# Tuning a minibinder against an Adhaeribacter 2'-5' RNA ligase family protein

The target is a 2'-5' RNA ligase family protein from Adhaeribacter, possibly a single domain of it.

Target sequence: MVAVVSLLDAKHTRMVNEIIADLERIFGLKGVKITADPHITWLICEVEKLTELKSYLKEVAGQTTSVQVKTTGIGIFTGEHPVIFVPVIRADGFNQVHAELFRGIRTFSRQTVNFYDPDNWVPHISLALRDTTSDLLPQIVQYLNQRTYNWKIQLDNISILKNEANQYLLDETYMFANSVKVG

Starting 69-residue minibinder: MSKIELLEENQIEAGMFDYIVEQDGKERTYTLAFDDDPDSDEAEAQIFLDDKFIGKITKKEFKKMIKEN

Predicted starting complex, target first:
């Protein structure tokens, strides 16, 4: 299982990591740390042809200019262990990158995860998951509601997270063509 | 099919759940990815065993599989 993502810019990575650290300090929440870095997920798939997928993603990244995305508010995927997140607005440019990735990644995959299909996809930045409970949810929301989450985030990469022993670890990062000061 | 004992249930994304089980003395992970209301017993999910897609299953059928091993 592979997650195709974009890592956040440095500013917003720090902001999200501070929120995650506060949630751990205040509520003992550690479940989101199954992934090391804050990100937005484009697709999750069981990959069949990993080398070819990597070549495809590198090519797509090389043909993509930096994408600015906007966030707003707090979202909750409800359940016994709710997922708490910052929703990402699906503007046209962001949607076009997703549509391209959806069409291409399927050709190298045994199966894609349906939640990331264009008709189902709710792009987001996770703040808490796995070890959340319904009992904690009101207090978590009250704490998080002390801020606003209206961010403008520059996305400059496509990255692969590989599932190893129920943890998604960074495998490779491909920078967009016009990333400022990339090297 | 051997006895399957549920050890842990985790929600990892919207409508995506890991069920860590013991089967045949081994720890295995079932991942269910729903594209419908996961509170419904009739909700259909993609089912993966140790990250390998093995088909589709309803929540009701999955609960039965775990309990009736």
């Amino acid at each position: 299982m592979v997650a195709v993502v974009s890592l956040l810019d440095a500013k917003h990575t720090r902001m999200v990591n501070e929120i995650i650290a506060d949630l751990e300090r205040i509520f003992g929440l550690k479940g989101v740390k199954i992934t090391a870095d804050p990100h937005i997920t484009w697709l999750i798939c069981e990959v069949e042809k990993l080398t070819e997928l990597k070549s495809y993603l590198k090519e797509v990244a090389g043909q993509t200019t930096s994408v600015q995305v906007k966030t707003t508010g707090i979202g909750i995927f409800t359940g016994e262990h709710p997922v708490i997140f910052v929703p990402v607005i699906r503007a046209d440019g962001f949607n076009q990158v997703h549509a391209e990735l959806f069409r291409g990644i399927r050709t190298f995959s045994r199966q894609t995860v349906n939640f990331y299909d264009p008709d189902n996809w709710v792009p987001h930045i996770s703040l808490a998951l796995r070890d959340t409970t319904s009992d904690l949810l009101p207090q978590i929301v009250q704490y998080l509601n002390q801020r606003t989450y209206n961010w403008k985030i520059q996305l400059d990469n496509i990255s692969i997270l590989k599932n190893e022993a129920n943890q998604y670890l960074l495998d490779e990062t491909y920078m967009f063509a016009n990333s400022v000061k990339v090297g | 099919m051997s006895k399957i004992e549920l050890l842990e249930e985790n929600q990892i994304e919207a409508g995506m759940f890991d069920y860590i089980v013991e089967q045949d003395g081994k720890e295995r992970t079932y991942t269910l990815a729903f594209d419908d209301d996961p509170d419904s017993d009739e909700a259909e999910a993609q089912i993966f065993l140790d990250d390998k897609f093995i088909g589709k299953i309803t929540k009701k059928e999955f609960k039965k599989m775990i309990k009736e091993n």

The site on the target spans helix residues (I34, N114, F115, Y116), strand residues (including I44, F77, V83, H124 and Y168) and loop residues (including M1, E80, Q111, V113, R130 and N166). It offers a mix of greasy, polar and charged surfaces.

Every structure and outcome here reflects a computer model's view of the interface, and none is a laboratory measurement. Mutations are always in the binder, and each variant is compared with the template, the best design up to that point.

## T29Q and Q46R

Is the T29Q, Q46R variant predicted to be the better binder? No, it is predicted to be worse, and it cannot be placed on the target with confidence.

In the template, the binder's T29 hydrogen-bonds to target N166. Its Q46, on the fourth strand, rests against target V113 and hydrogen-bonds to N114 and the backbone of T112 and N114. Glutamine's amide both donates and accepts hydrogen bonds, whereas arginine's longer side chain only donates. That may spoil the fit, though T29Q could also be responsible.

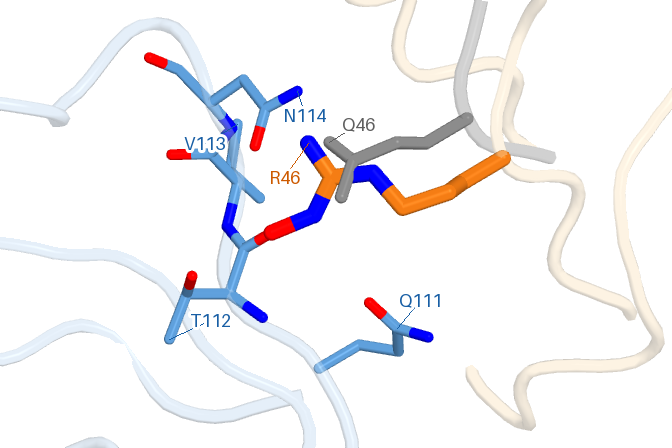
Q46R beside target Q111, T112, V113 and N114, with the old side chain gray, the new one orange and target residues blue. Here and below, any dashes link polar atoms that lie close in one sampled model; the description keeps to bonds found in a majority of the models.

## N10F

True or false: N10F would cost the binder some of its binding? False; the predicted gain is large.

On the binder's first strand, N10 leans against target R130. Phenylalanine keeps that contact and reaches target H81, while the binder's Q11 gains a hydrogen bond to the backbone of target F77. A flat ring can cover histidine and arginine surfaces more fully than a small amide, which probably explains the gain. N10F enters the template.

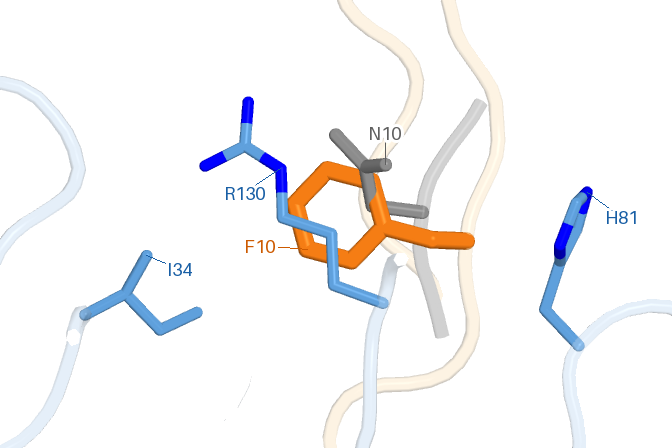
N10F with target I34, H81 and R130.

## E13D and K56Y

Do E13D and K56Y together enhance affinity, reduce it or leave it unchanged? They are predicted to enhance it.

Aspartate at binder position 13 keeps glutamate's hydrogen bonds to target Y116 and H124 with a shorter, less flexible arm, while giving up contact with F115. On the fifth strand, K56 has no lasting partner, but tyrosine hydrogen-bonds to target Q111. Either change could supply the benefit, and both are carried forward.

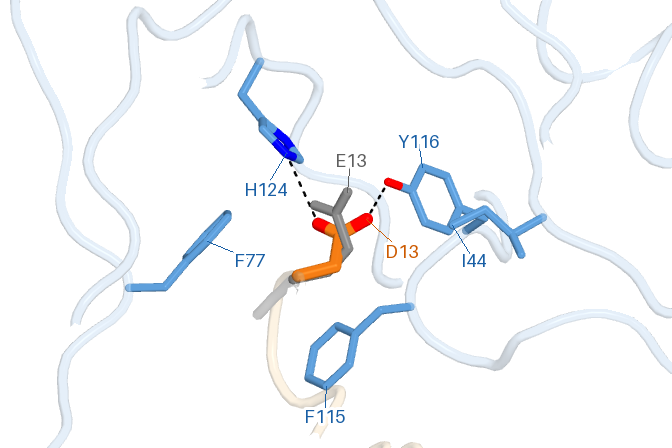
E13D with target I44, F77, F115, Y116 and H124.

## E27R and D51T

Does the E27R, D51T variant come out as the better binder? No, its predicted binding is comparable.

The binder's E27 only grazes target N166, and arginine finds no stable partner. In a binder loop, T51 still touches target M1 and N163 but lacks aspartate's hydrogen bond to N163. That bond appears dispensable, and the template stays as it is.

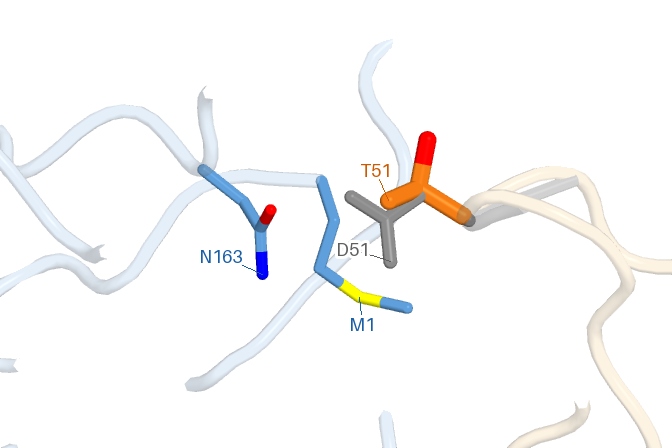
D51T with target M1 and N163.

## G15K and D18N

Is it true that G15K with D18N would weaken binding? No, predicted binding improves.

Lysine gives binder loop position 15 a side chain to lay against target F115, which glycine hardly reaches. On the second strand, D18 has no regular partner, whereas N18 hydrogen-bonds to target N166 and the backbone of A165. Asparagine can donate to a backbone carbonyl, as charged aspartate cannot.

The first strand's contacts also shift. Binder F10 trades target H81 for N166, Q11 moves its hydrogen bond from the F77 backbone to the R130 backbone and touches L129, and E8 loses its salt bridge to R130. Both mutations join the template, with their separate contributions unknown.

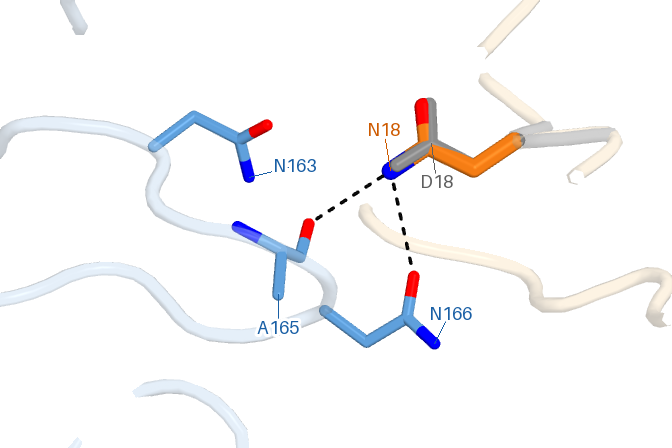
D18N with target N163, A165 and N166, the old binder overlaid on the new pose.

## M16F

How would you class M16F: affinity-enhancing, reducing or neutral? The prediction is affinity-reducing.

The binder's M16, on the second strand, nestles against target I44 and V113. Phenylalanine retains only V113. Binder F10 also loses target N166, and Q11 loses L129 and its bond to R130, although E8's salt bridge returns. Flexible methionine seems to fit this greasy spot better than a rigid ring, so it stays.

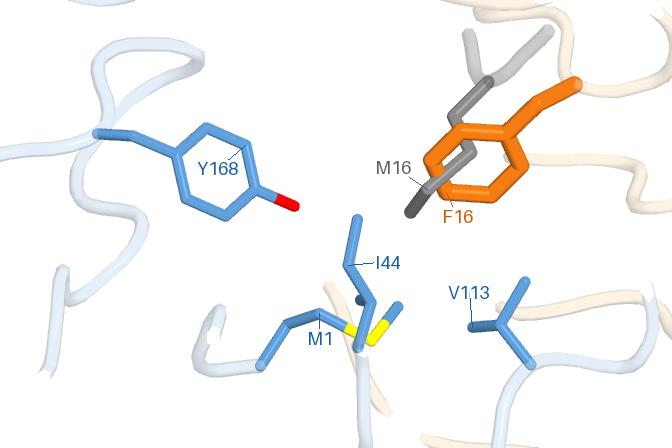
M16F with target M1, I44, V113 and Y168.

## E22K

Is E22K predicted to make a better binder? No, the two are comparable.

Neither side chain at this second-strand position engages the target consistently, which probably explains why reversing the charge matters so little. Elsewhere, binder K52 approaches the similarly positive target R110 without an evident penalty. The template keeps E22.

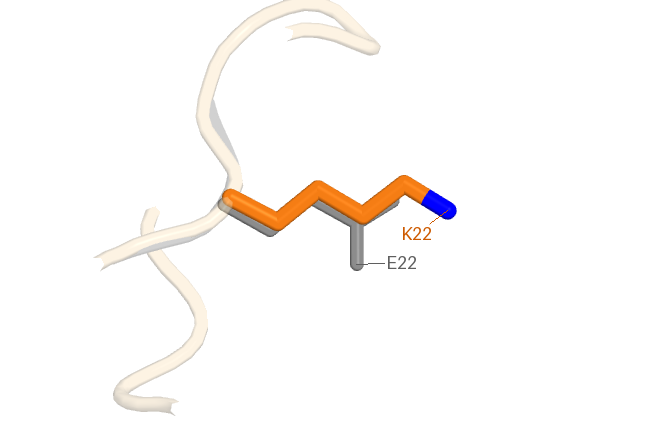
E22K, with the old binder overlaid on the new pose and no target residue near enough to draw.

## F10T and I12N

True or false: F10T with I12N would give up some binding? True, and the predicted loss is large.

The binder's F10 spans target I34, R130 and N166, but threonine reaches only R130. Position 12 merely brushes the target as either isoleucine or asparagine, and binder D35 loses contact with target N114. Given the gain from N10F alone, removing the ring is the likelier cause, though I12N may contribute. Neither is kept.

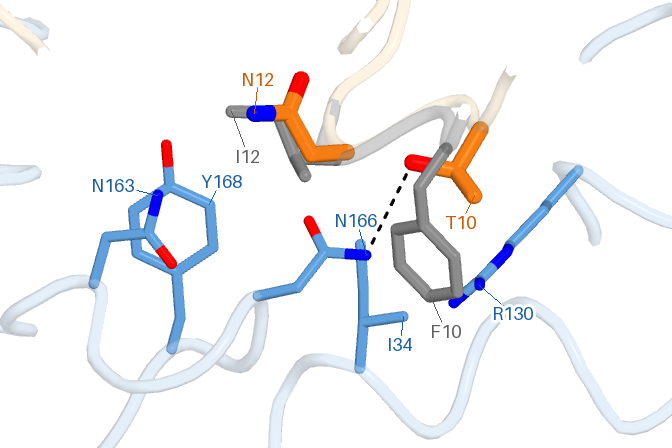
F10T and I12N with target I34, R130, N163, N166 and Y168.

## D36G

Does D36G raise affinity, lower it or leave it alone? It is predicted to be neutral.

This binder loop position has no persistent target contact before or after, so deleting its side chain apparently costs the interface nothing. The template is unchanged.

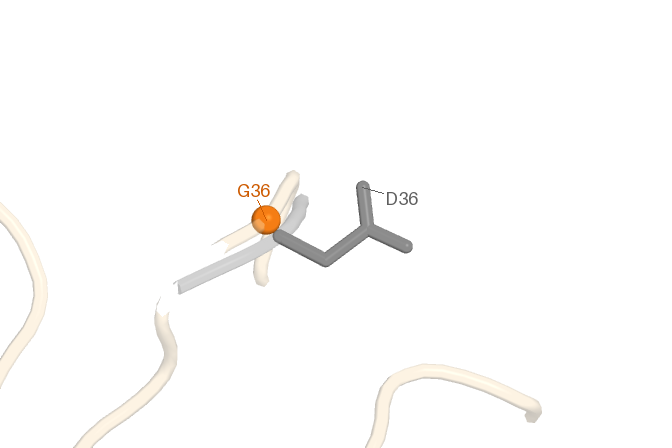
D36G, with no target residue near enough to draw.

## F48L and F53L

Would the F48L, F53L variant be the better binder? No, it is predicted to be far worse.

These binder rings, on the fourth and fifth strands, both touch target Q111, and F48 also meets M1. L48 keeps only M1. L53 retains Q111 and the backbone hydrogen bond to target E46, and even adds contacts with R110. Meanwhile, binder F10 loses target N166, and Q11 lets go of L129 and R130. Smaller side chains may support the whole pose less well, but the blame cannot be divided. Both phenylalanines remain.

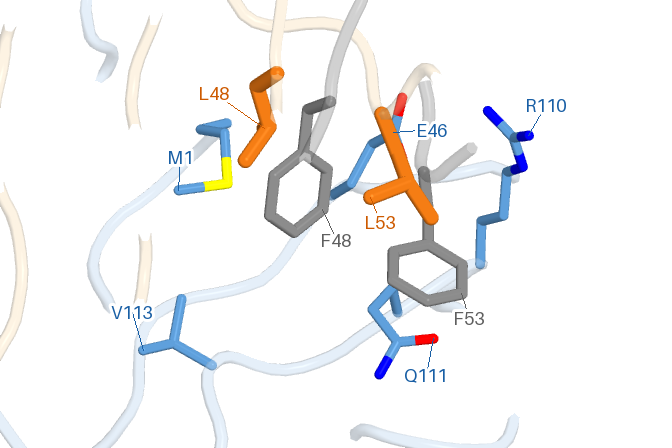
F48L and F53L with target M1, E46, R110, Q111 and V113.

## Q11Y and F48Y

Is it true that Q11Y with F48Y costs binding? Yes, the computed loss is large.

Binder Q11 lies against target L129 and R130 and bonds to the R130 backbone. Tyrosine instead meets G79 and H81 and bonds to the E80 backbone. Y48 keeps target M1 and Q111 and adds V113, but binder F10 loses I34 and N166, and N18 loses its bond to N166. The new contacts apparently fail to repay those losses, and neither mutation is adopted.

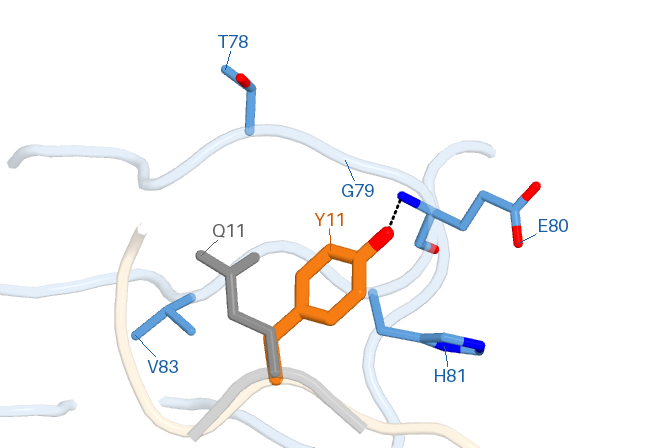
Q11Y with target T78, G79, E80, H81 and V83, the old binder overlaid on the new pose.

## F10T and D13W

Are F10T and D13W together enhancing, reducing or neutral? They are predicted to reduce affinity sharply.

Binder T10 hydrogen-bonds to target R130 but gives up I34 and N166. W13 keeps target I44 and reaches A3, T35, H39 and Y168, yet loses aspartate's bond to Y116. Broad contact from tryptophan does not rescue the variant. Since F10T also appears in another poor variant, D13W's own effect is uncertain. The template stands.

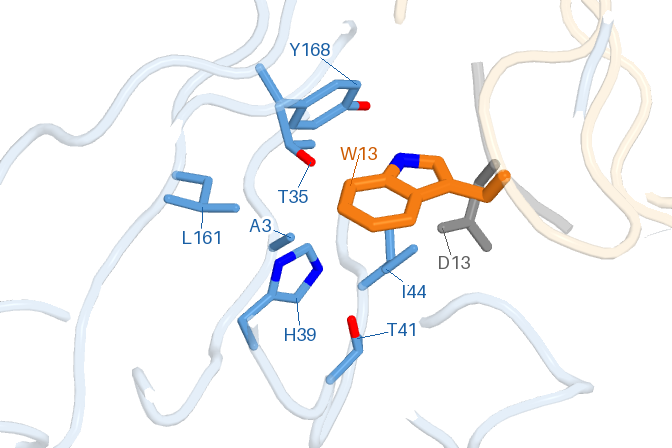
D13W with target A3, T35, H39, I44 and Y168.

## D39H

Is the D39H variant the stronger predicted binder? No, it is about level with the template.

In a binder loop, D39 bonds to the backbone of target E80 while sitting near its negative side chain. Histidine removes that pairing of like charges, touches target T78 and G79, and bonds to the G79 backbone. Binder D37 also gains a bond to T78. The contacts alone do not explain why this brings no gain, and D39 stays.

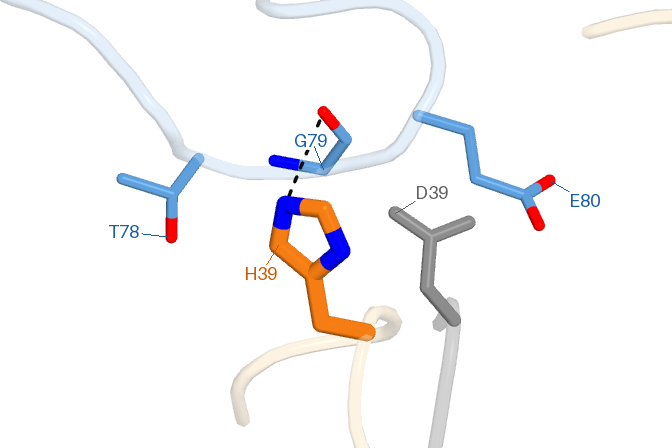
D39H with target T78, G79 and E80.

## I12Y and I20T

True or false: I12Y with I20T would sacrifice binding? True, predicted binding falls.

Binder Y12 presses against target N163 and Y168, which isoleucine only skims, while T20 loses a faint contact with N166. Next to the new ring, binder Q11 loses target L129 and its bond to R130. Added bulk may displace the first strand, although I20T could also matter. Both are dropped.

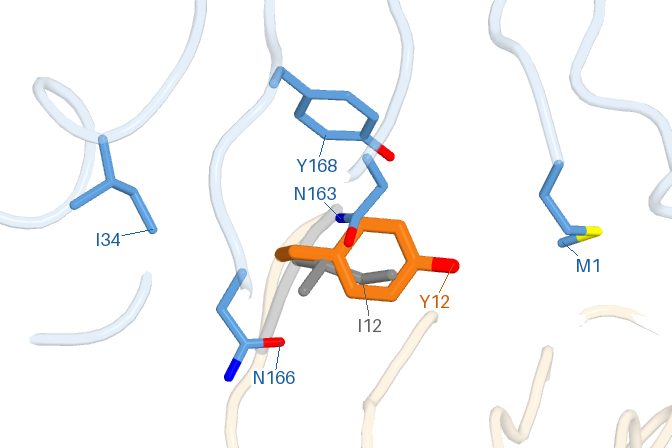
I12Y with target M1, I34, N163, N166 and Y168.

## M16L and D35S

Where do M16L and D35S fall: enhancing, reducing or neutral? They are predicted to be strongly reducing.

Binder L16 touches target Y168 in place of I44 and V113, and the loop residue S35 scarcely reaches target N114, where aspartate rests. Like phenylalanine, branched leucine misses I44, suggesting that shape matters here as well as greasiness. D35S may add to the loss, and neither is retained.

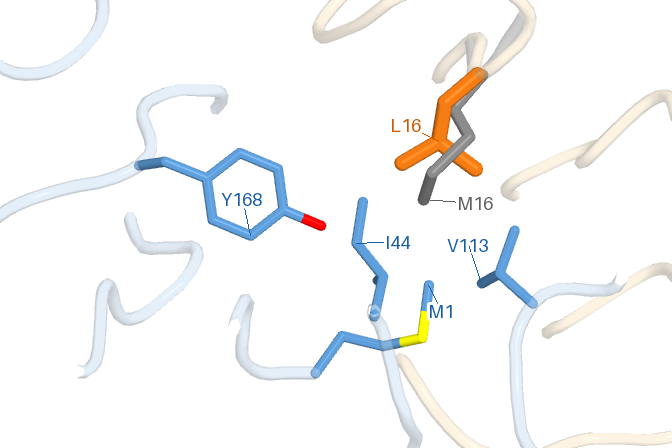
M16L with target M1, I44, V113 and Y168.

## D13G and F34W

Does D13G with F34W give a better binder? No, the prediction is worse.

Glycine removes binder D13's contact with target I44 and its bond to Y116. Binder F10 and Q11 again lose target N166, L129 and the R130 backbone bond. Loop position 34 only grazes target F115 with either ring, so losing aspartate is the more visible explanation, though it is not isolated. The template is unchanged.

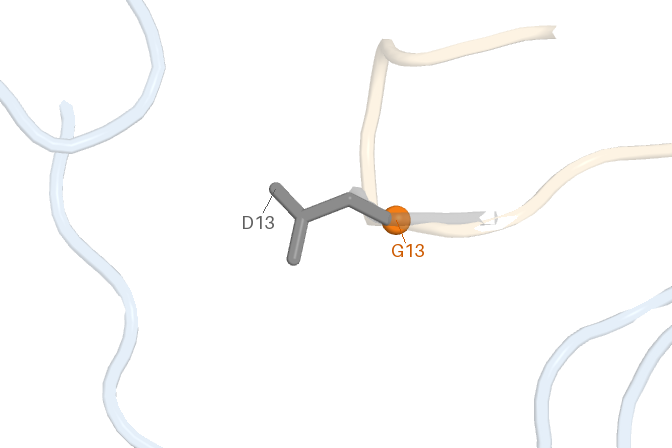
D13G, with the old binder overlaid on the new pose and no target residue near enough to draw.

## D13E and F48Y

Is it true that D13E with F48Y would cost binding? Yes, the predicted loss is large, and the model finds no reliable placement.

In the template, binder D13 meets target I44 and Y116, and F48 meets M1 and Q111. Glutamate is accommodated in the starting design, so it is not inherently incompatible, though it may suit the present pose less well. F48Y occurs in another poor variant, which makes its added hydroxyl a suspect. Without a dependable structure the cause stays open, and neither mutation is kept.

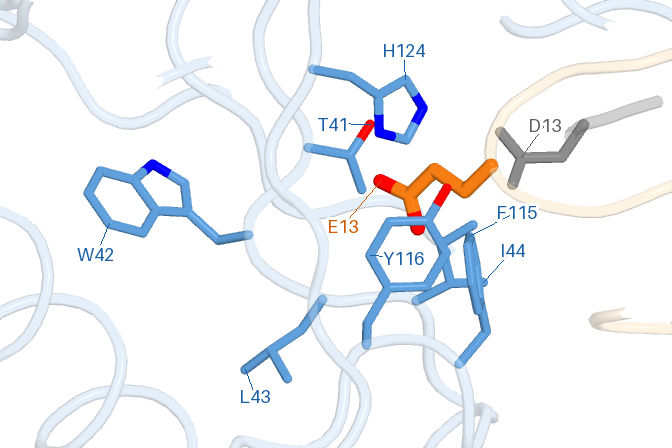
D13E with target I44, F115, Y116 and H124, the variant overlaid on the earlier design's pose.

## The resulting design

The best design carries N10F, E13D, G15K, D18N and K56Y. It is predicted to bind far better than the start, with a confidently modelled interface.

Final sequence: MSKIELLEEFQIDAKMFNYIVEQDGKERTYTLAFDDDPDSDEAEAQIFLDDKFIGYITKKEFKKMIKEN

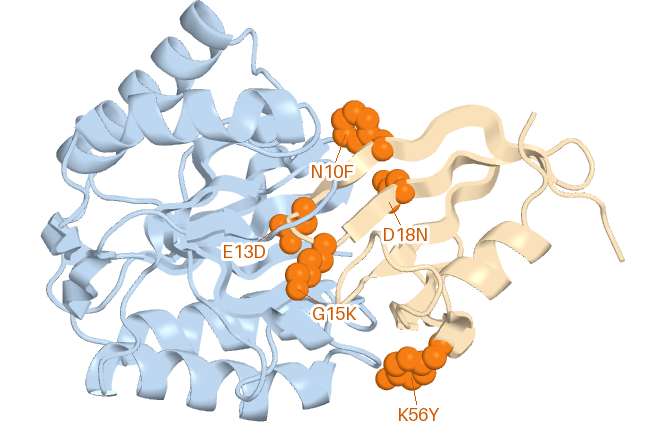
The whole final complex, with the target pale blue, the binder pale orange and side chains that differ from the start as orange spheres.

## What this target wants

The clearest predicted preferences come from single mutations: phenylalanine at binder position 10, against target I34, R130 and N166, and flexible methionine at 16, against I44 and V113.

With less certainty, the predictions favor polar side chains that reach specific target partners: binder Q11 for the R130 backbone, D13 for Y116, N18 for A165 and N166, and Q46 for T112 and N114. They also favor keeping binder K15 against target F115, D35 beside N114, and phenylalanines at 48 and 53 around Q111. Binder Y56 belongs to an improved pair, but its bond to Q111 does not persist in the final model.

The predictions argue against shrinking those phenylalanines, replacing M16 with a rigid or branched side chain, or adding bulk at binder positions 11 to 13, although most of that evidence comes from paired mutations. The changes tried at binder positions 22, 27, 36, 39 and 51 make little predicted difference. Overall, the models favor a new contact when it leaves the binder's central contacts in place.